User: The target is a NIF system FeS cluster assembly NifU C-terminal domain-containing protein from Armatimonadota.

Target sequence: MLDEVRDAMVEVQAYARSHGGRIELIGVDEKGNVSVRFRGTCRGCPLSEITLRNGIEQRLREWVPGVRSVIRRD

Starting nanobody, numbered sequentially: QVQLVQSGGGLVQAGGSLRLSCAASVRHFEDYVMGWYRQAPGKQRELVADIRLFGKTRYADSGKGRFTISRDNAKNTVYLQMNRLKPEDTAVYYCHASDFFNPDDEAWGQGTQVTVSS

Backbone model:
Amino acid sequence: MLDEVRDAMVEVQAYARSHGGRIELIGVDEKGNVSVRFRGTCRGCPLSEITLRNGIEQRLREWVPGVRSVIRRD
Amino acid sequence: QVQLVQSGGGLVQAGGSLRLSCAASVRHFEDYVMGWYRQAPGKQRELVADIRLFGKTRYADSGKGRFTISRDNAKNTVYLQMNRLKPEDTAVYYCHASDFFNPDDEAWGQGTQVTVSS
Repeated sequence: MLDEVRDAMVEVQAYARSHGGRIELIGVDEKGNVSVRFRGTCRGCPLSEITLRNGIEQRLREWVPGVRSVIRRD
Repeated sequence: QVQLVQSGGGLVQAGGSLRLSCAASVRHFEDYVMGWYRQAPGKQRELVADIRLFGKTRYADSGKGRFTISRDNAKNTVYLQMNRLKPEDTAVYYCHASDFFNPDDEAWGQGTQVTVSS
């Protein structure tokens, strides 16, 4: 699961960098909960941090079997 | 608002090929997941293929090996090349776009009939 999540997160991380921010993958637990950290400012990004987390969660669940949720860590 | 205009489709004999096109009116096309869905009479709309921001693709089993999705970000256009068509491929084909990080920001094309005769 971690390798599949890491692979899917490549696009997430590239998007964040193109908008002046960073989204760091912290890890995935055995229940499929993915922990991420938002870093930097997303200048020019039209989306709130809540919308980004929810969108990442929906996309990861769509693309990676077994992903349950995405949890923001500070 | 995202607007999607489809072209292509029509009637073709089994074993033939068609190429579907879908042009999007958006500022940041590269941020969208583009896809093709189809709906046969009496059935639910189903995924055929989608293509992500950097070219990763996903195909439904029904068309895997016969269908190829591609995108041209310079033209804001997504394509579906359909080869070795079967009567079972007869359906209305819909282009779909959704923002990668905000999937609720989505749009559908008008639909294109594909009819495959035996």

Advisor: All structures here are computed, and every change in binding reflects how a structure prediction model scores that variant's interface, not a measurement.

User: What do D31N, F100W and F101H do to the starting nanobody?

Advisor: This mutant is predicted to bind worse, so the start remains the reference. Originally, D31 in CDR1 rests on the target's Y15, while in CDR3, F100 touches target E11, V12 and W63, and F101 meets V12, Y15, L52 and I56. A polar histidine may suit that greasy patch poorly, but the mutant's placement is uncertain and no swap can be singled out.

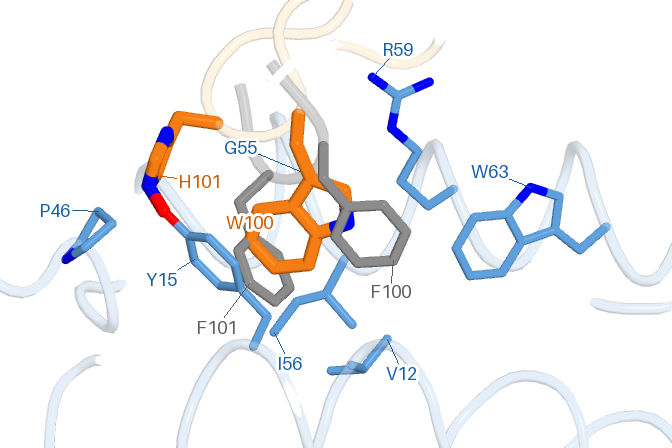
F100W and F101H near target V12, Y15, R59 and W63, with old side chains gray, new ones orange and target residues blue. Only one of the repeated predictions is pictured each time, with dashes for its possible hydrogen bonds; the text counts only contacts that most of the models share.

User: What about F54L in CDR2?

Advisor: The swap is predicted to be neutral and is not kept. F54 lies against target E11 and A14. Leucine is also hydrophobic and might serve equally, though its contacts cannot be reliably modelled here.

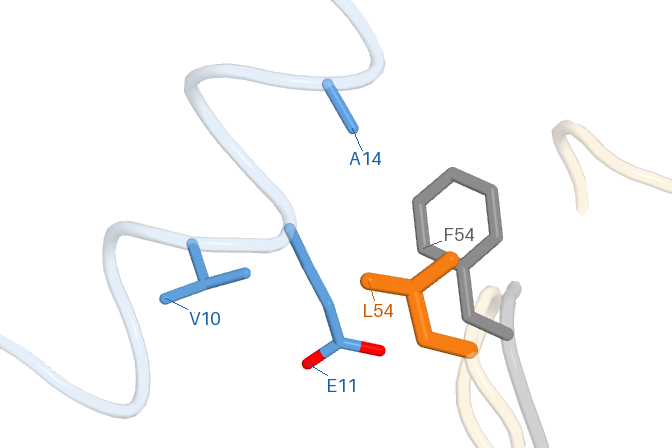
F54L beside target V10, E11 and A14.

User: And D31S, F101I and N102W?

Advisor: By the score they are about level with the reference, which stays. The original residues touch target Y15, the hydrophobic patch around V12, and L47, respectively. Isoleucine keeps position 101 nonpolar, but the binding geometry is unclear, and opposing effects could be cancelling.

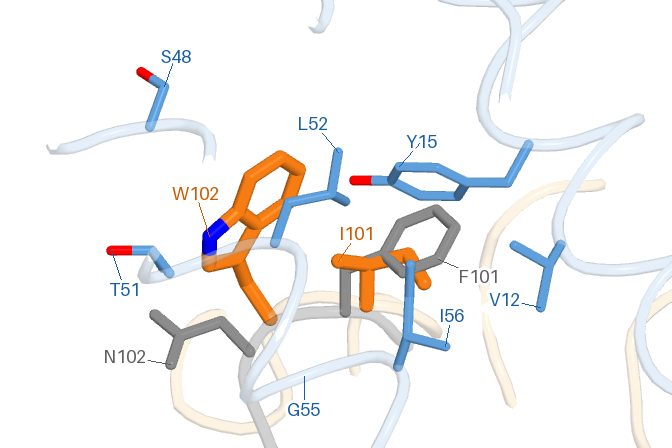
F101I and N102W with target V12, Y15, T51, L52 and I56.

User: How do D31W, R52L and F101Y fare?

Advisor: Predicted affinity is lower, and the swaps are dropped. R52 in CDR2 forms a salt bridge with target E11, which leucine cannot make. The others put bulk beside target Y15 and a hydroxyl at the hydrophobic patch. With no dependable model of the complex, any could be responsible.

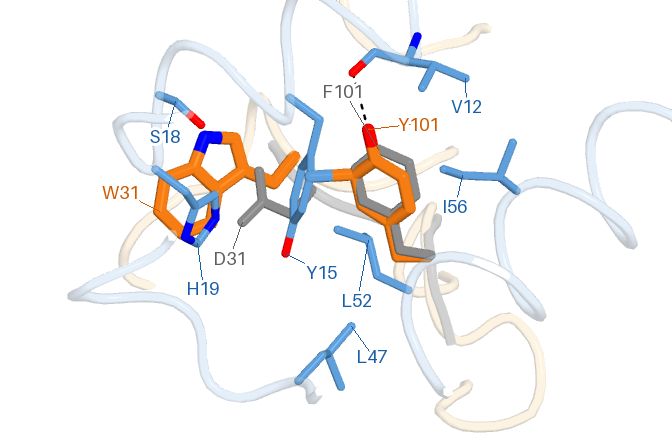
F101Y and D31W near target V12, Y15, H19, L52 and I56.

User: What happens with F100I?

Advisor: The predicted effect is positive, and this mutant becomes the reference. I100 keeps the contact with target W63 and the backbone hydrogen bond to R59, and trades E11 and V12 for Y15. Elsewhere, binder D31 and D99 gain hydrogen bonds to target H19 and Y15, while binder L53 loses its backbone bond to E11. The smaller, branched side chain may let the loops settle more comfortably against the helices.

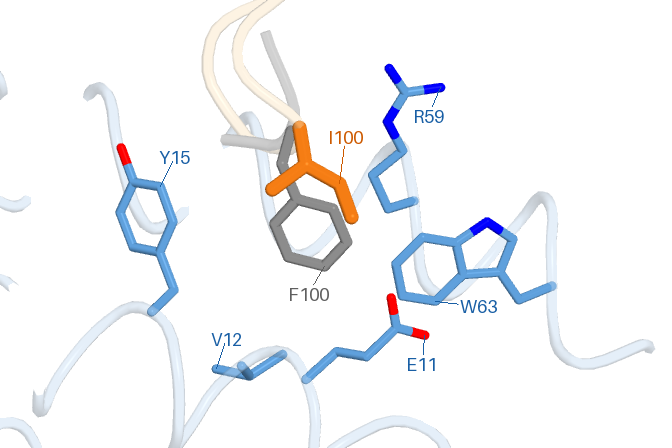
F100I among target E11, V12, Y15, R59 and W63.

User: What does F54L do with I100 in place?

Advisor: Predicted binding is again about the same, so F54 stays. Leucine touches target V10 and E11 but no longer A14. Binder R58 gains a salt bridge to target E62, while binder D99 loses its hold on Y15. The ring at 54 appears dispensable.

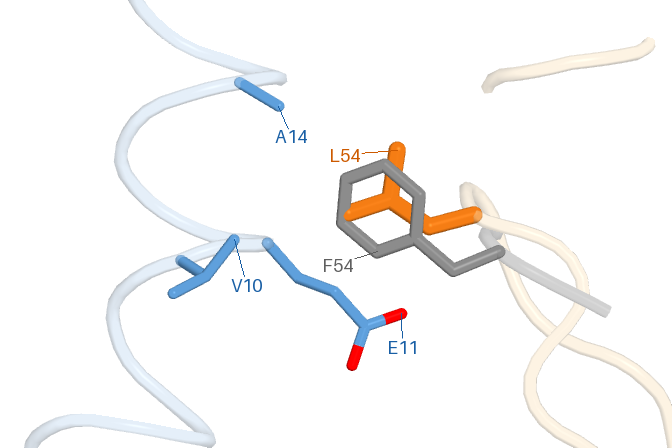
F54L against target V10, E11 and A14.

User: What about D31Y, R52Y and K56N?

Advisor: This mutant is far inferior by the score and is discarded. It removes three charged side chains: D31 hydrogen-bonds to target S18 and H19, R52 pairs with E11, and K56 only grazes E11. Losing polar partners or adding two large rings could matter, but no trustworthy arrangement emerges to tell which.

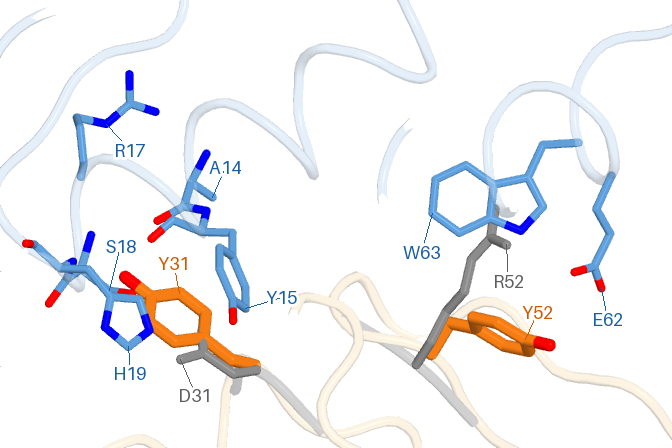
R52Y and D31Y laid onto the reference's pose, near target Y15, S18, H19 and W63.

User: And D99Y alone, in CDR3?

Advisor: It is predicted to be strongly deleterious, so the reference holds. D99 lies against target Y15 and hydrogen-bonds to it. The mutant has no reliable placement; perhaps the much larger tyrosine cannot be accommodated with its present neighbours.

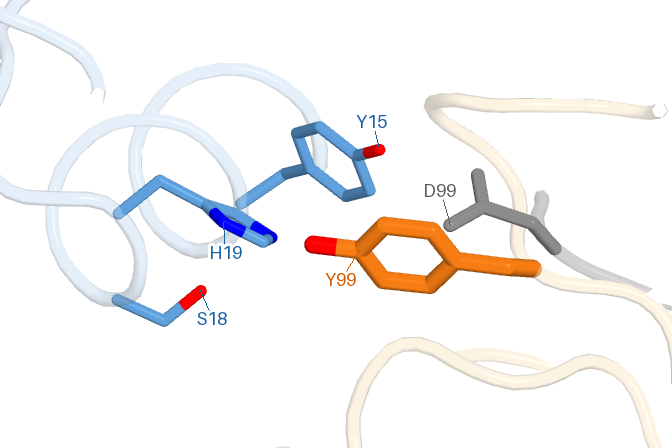
D99Y laid onto the reference's pose, beside target Y15, S18 and H19.

User: What comes of H28L, I100W and F101Y?

Advisor: Predicted affinity falls sharply, and none is retained. H28 in CDR1 touches target H19, I100 sits against Y15 and W63, and F101 is now surrounded by target residues, including V12, L52, I56 and W63. Enlarging both CDR3 residues could crowd this area, though the new contacts are unresolved.

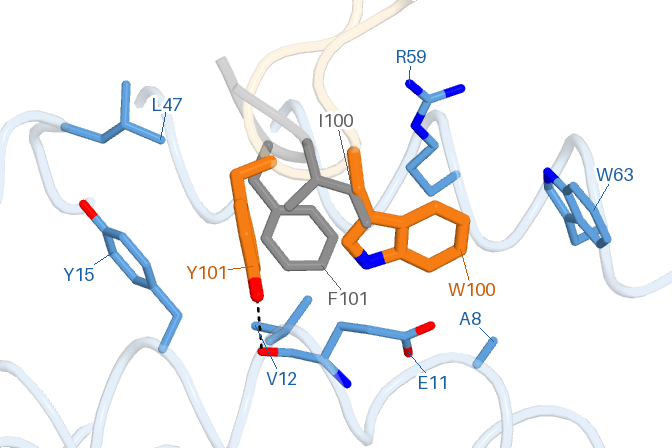
F101Y and I100W near target E11, V12, Y15, R59 and W63.

User: What does F101Y do by itself?

Advisor: It is predicted to bind much worse, leaving the reference unchanged. The only addition is a hydroxyl, on a ring enclosed by largely nonpolar target side chains. Burying it would plausibly cost space and hydrogen bonds to water. The mutant's geometry is uncertain, but this fits the other declines involving tyrosine or histidine here.

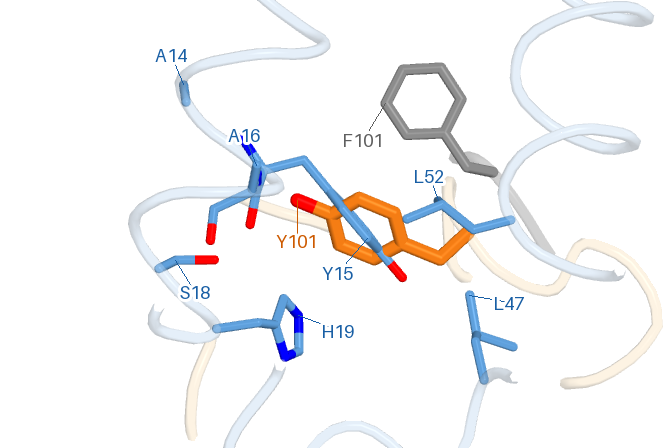
F101Y laid onto the reference's pose, near target Y15, L47 and L52.

User: How about R52G, D99Y and F101L?

Advisor: The combination is predicted to be beneficial and becomes the reference. G52 gives up the salt bridge to target E11, while binder L53 regains its backbone bond to that residue. Y99 keeps a hydrogen bond to target Y15, reaches loop residues P46 and L47, and bonds to R59 through the backbone. L101 covers a smaller patch: target V12, Y15, L52 and I56.

Since D99Y alone lowers predicted affinity so much, context matters. Shrinking 52, 101 or both may allow a seating that accommodates the tyrosine.

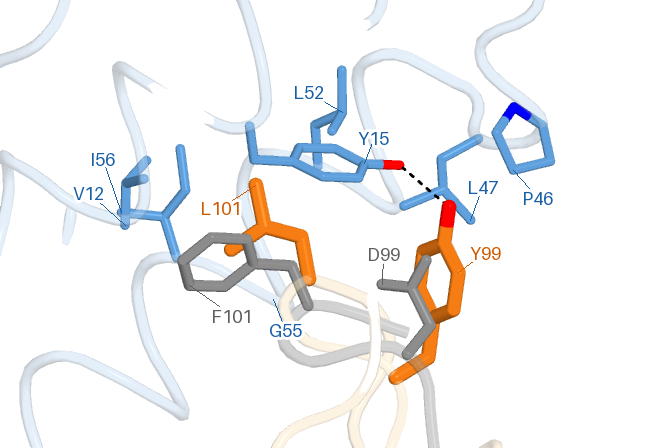
F101L and D99Y with target V12, Y15, P46, L47, L52 and I56.

User: What do L53I, Y99L and N102L do?

Advisor: Their predicted effect is strongly negative, so they are left behind. I53 keeps the backbone bond to target E11 and the contact with Y15. L99, however, retains only the backbone bond to R59, losing Y15, P46 and L47, and L102 leaves L47 and just brushes T51. The lost grip on the target's loop is a likely cause, though the swaps are not separated.

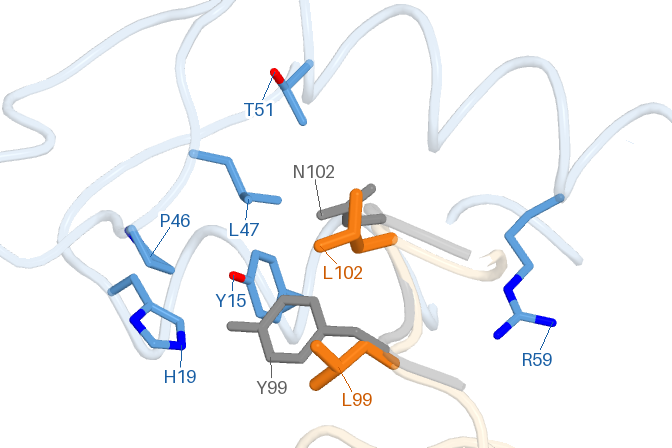
Y99L and N102L near target Y15, P46, L47, T51 and R59.

User: And D31R, K56S and N102Y?

Advisor: Predicted affinity is much lower, and the reference stands. In it, D31 hydrogen-bonds to target H19, K56 forms a salt bridge with D7, and N102 lies against L47 and T51. The swaps reverse one charge, remove another and add bulk by the loop. The resulting complex is too uncertain to apportion blame.

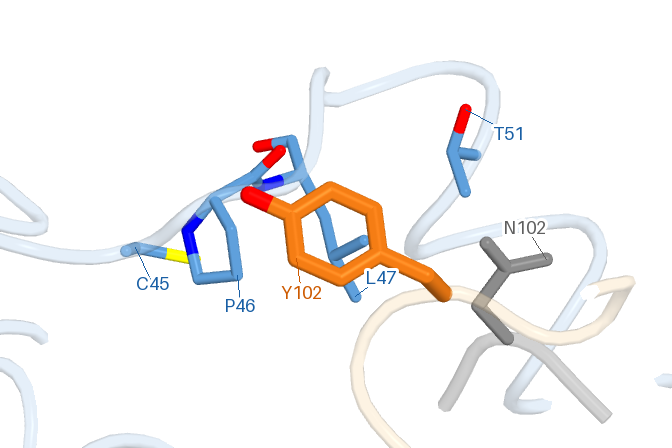
N102Y laid onto the reference's pose, beside target C45, P46, L47 and T51.

User: What about L53I, F54L and G55P?

Advisor: This mutant is far superior by the score and takes over as the reference. I53 adds contact with target A14, L54 adds V10, and both keep their backbone bonds to E11. P55, like the glycine before it, hardly touches the target.

These modest changes do not fully explain so large a gain. Proline may stiffen CDR2 in a shape that fits the helix, but it is never tested alone, so the credit belongs to the group.

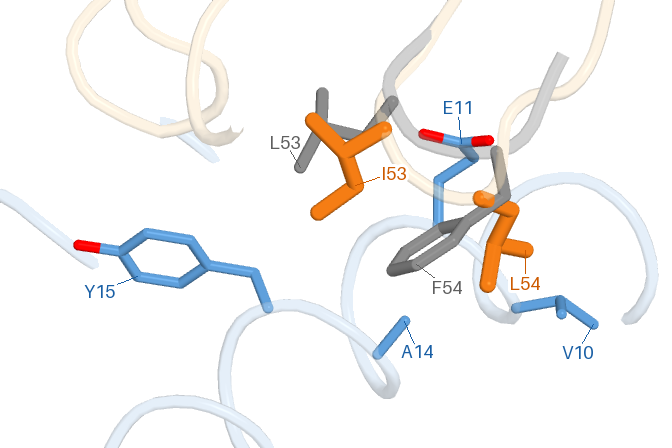
F54L and L53I against target V10, E11, A14 and Y15.

User: How do I53K, L54H and L101F fare?

Advisor: They are predicted to bind far worse and are not adopted. I53 and L54 cover target V10, A14 and Y15, while L101 sits in the hydrophobic patch. Charged or polar replacements in CDR2 seem the likelier problem, since earlier references accommodate F101, but there is no convincing placement to confirm that.

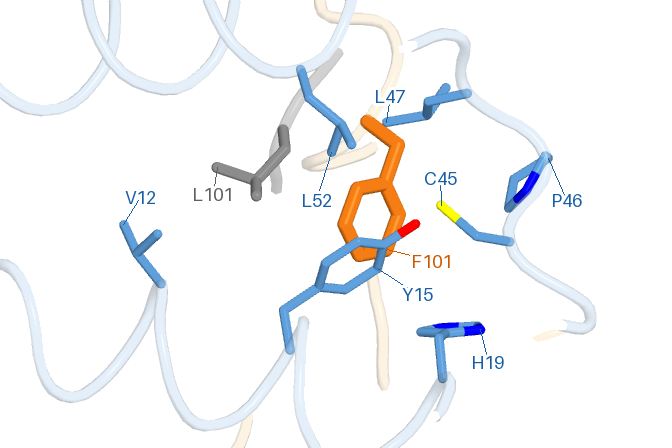
L101F laid onto the reference's pose, near target V12, Y15, L47 and L52.

User: What happens with Y99V?

Advisor: The swap is predicted to be highly deleterious, so Y99 stays. Tyrosine spans target Y15, P46 and L47 and supplies a hydrogen bond. Valine's contacts are undetermined, but it is short and has no polar group. Like leucine, it probably cannot replace what tyrosine provides in this setting.

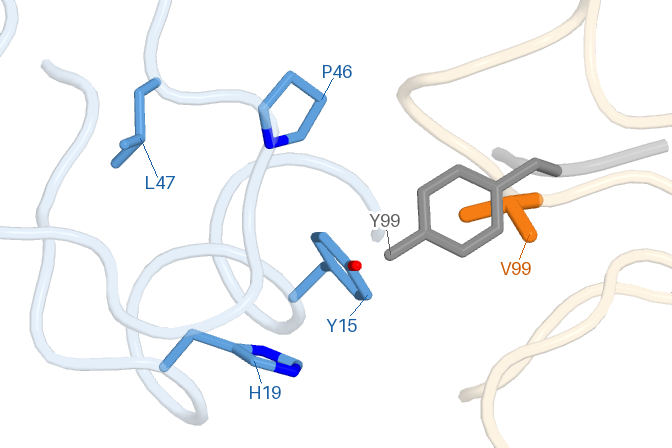
Y99V near target Y15, H19, P46 and L47.

User: And L54F, L101F and D104P?

Advisor: The predicted effect is neutral, and the reference is retained. F54 makes the same contacts as leucine, F101 additionally reaches target E11, G55, R59 and W63, and position 104 only skims Q58 either way. Touching more residues does not necessarily raise predicted affinity.

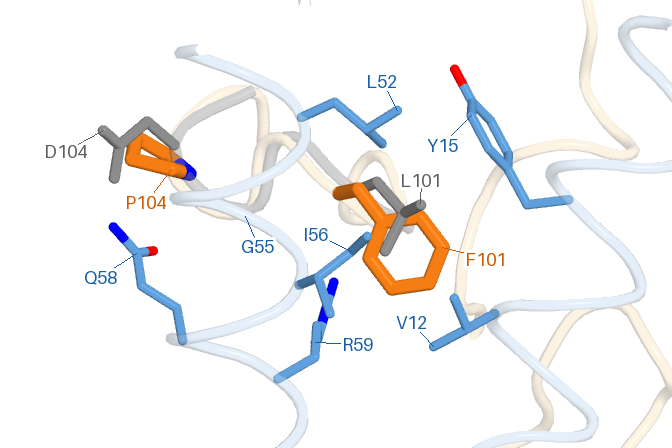
L101F and D104P with target V12, Y15, L52, I56, Q58 and R59.

User: Which design is best overall, and what does this target want?

Advisor: The best carries R52G, L53I, F54L, G55P, D99Y, I100 from F100I, and F101L. It is predicted to bind far better than the start, with a confidently modelled interface.

Its sequence is: QVQLVQSGGGLVQAGGSLRLSCAASVRHFEDYVMGWYRQAPGKQRELVADIGILPKTRYADSGKGRFTISRDNAKNTVYLQMNRLKPEDTAVYYCHASYILNPDDEAWGQGTQVTVSS

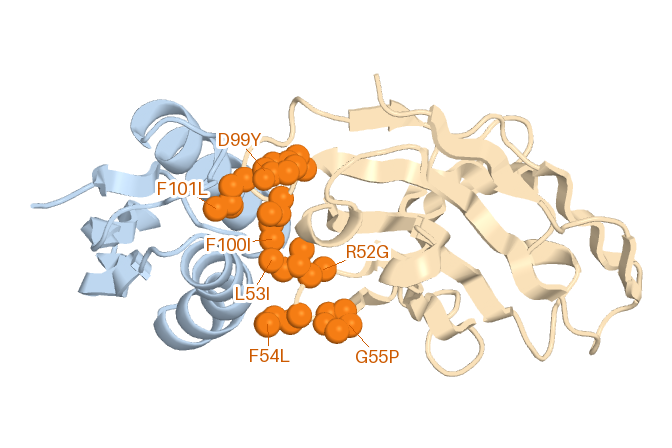
The final complex, with the target pale blue, the binder pale orange and side chains that differ from the start as orange spheres.

The predictions favor a hydrophobic CDR3 core, anchored by backbone hydrogen bonds from binder positions 98 to 100 to target R59. Isoleucine is preferred over phenylalanine at 100, against target Y15 and W63. Leucine or phenylalanine suits 101, facing target V12, L52 and I56. Tyrosine at 99 links target Y15 to P46 and L47, but is favored only in designs that also carry the swaps made with it, R52G and F101L.

In CDR2, they favor isoleucine at 53 and leucine or phenylalanine at 54, with backbone bonds to target E11, alongside G52 and P55. Around the edge, the best design keeps binder D31 with target H19, K56 with D7, R58 with E62, and N102 against L47 and T51.

The clearest things to avoid are a hydroxyl at 101 and valine in place of an established Y99. Tryptophan at 100, leucine at 99 and polar residues at 53 and 54 also accompany lower predicted affinity, though only in combination with other swaps.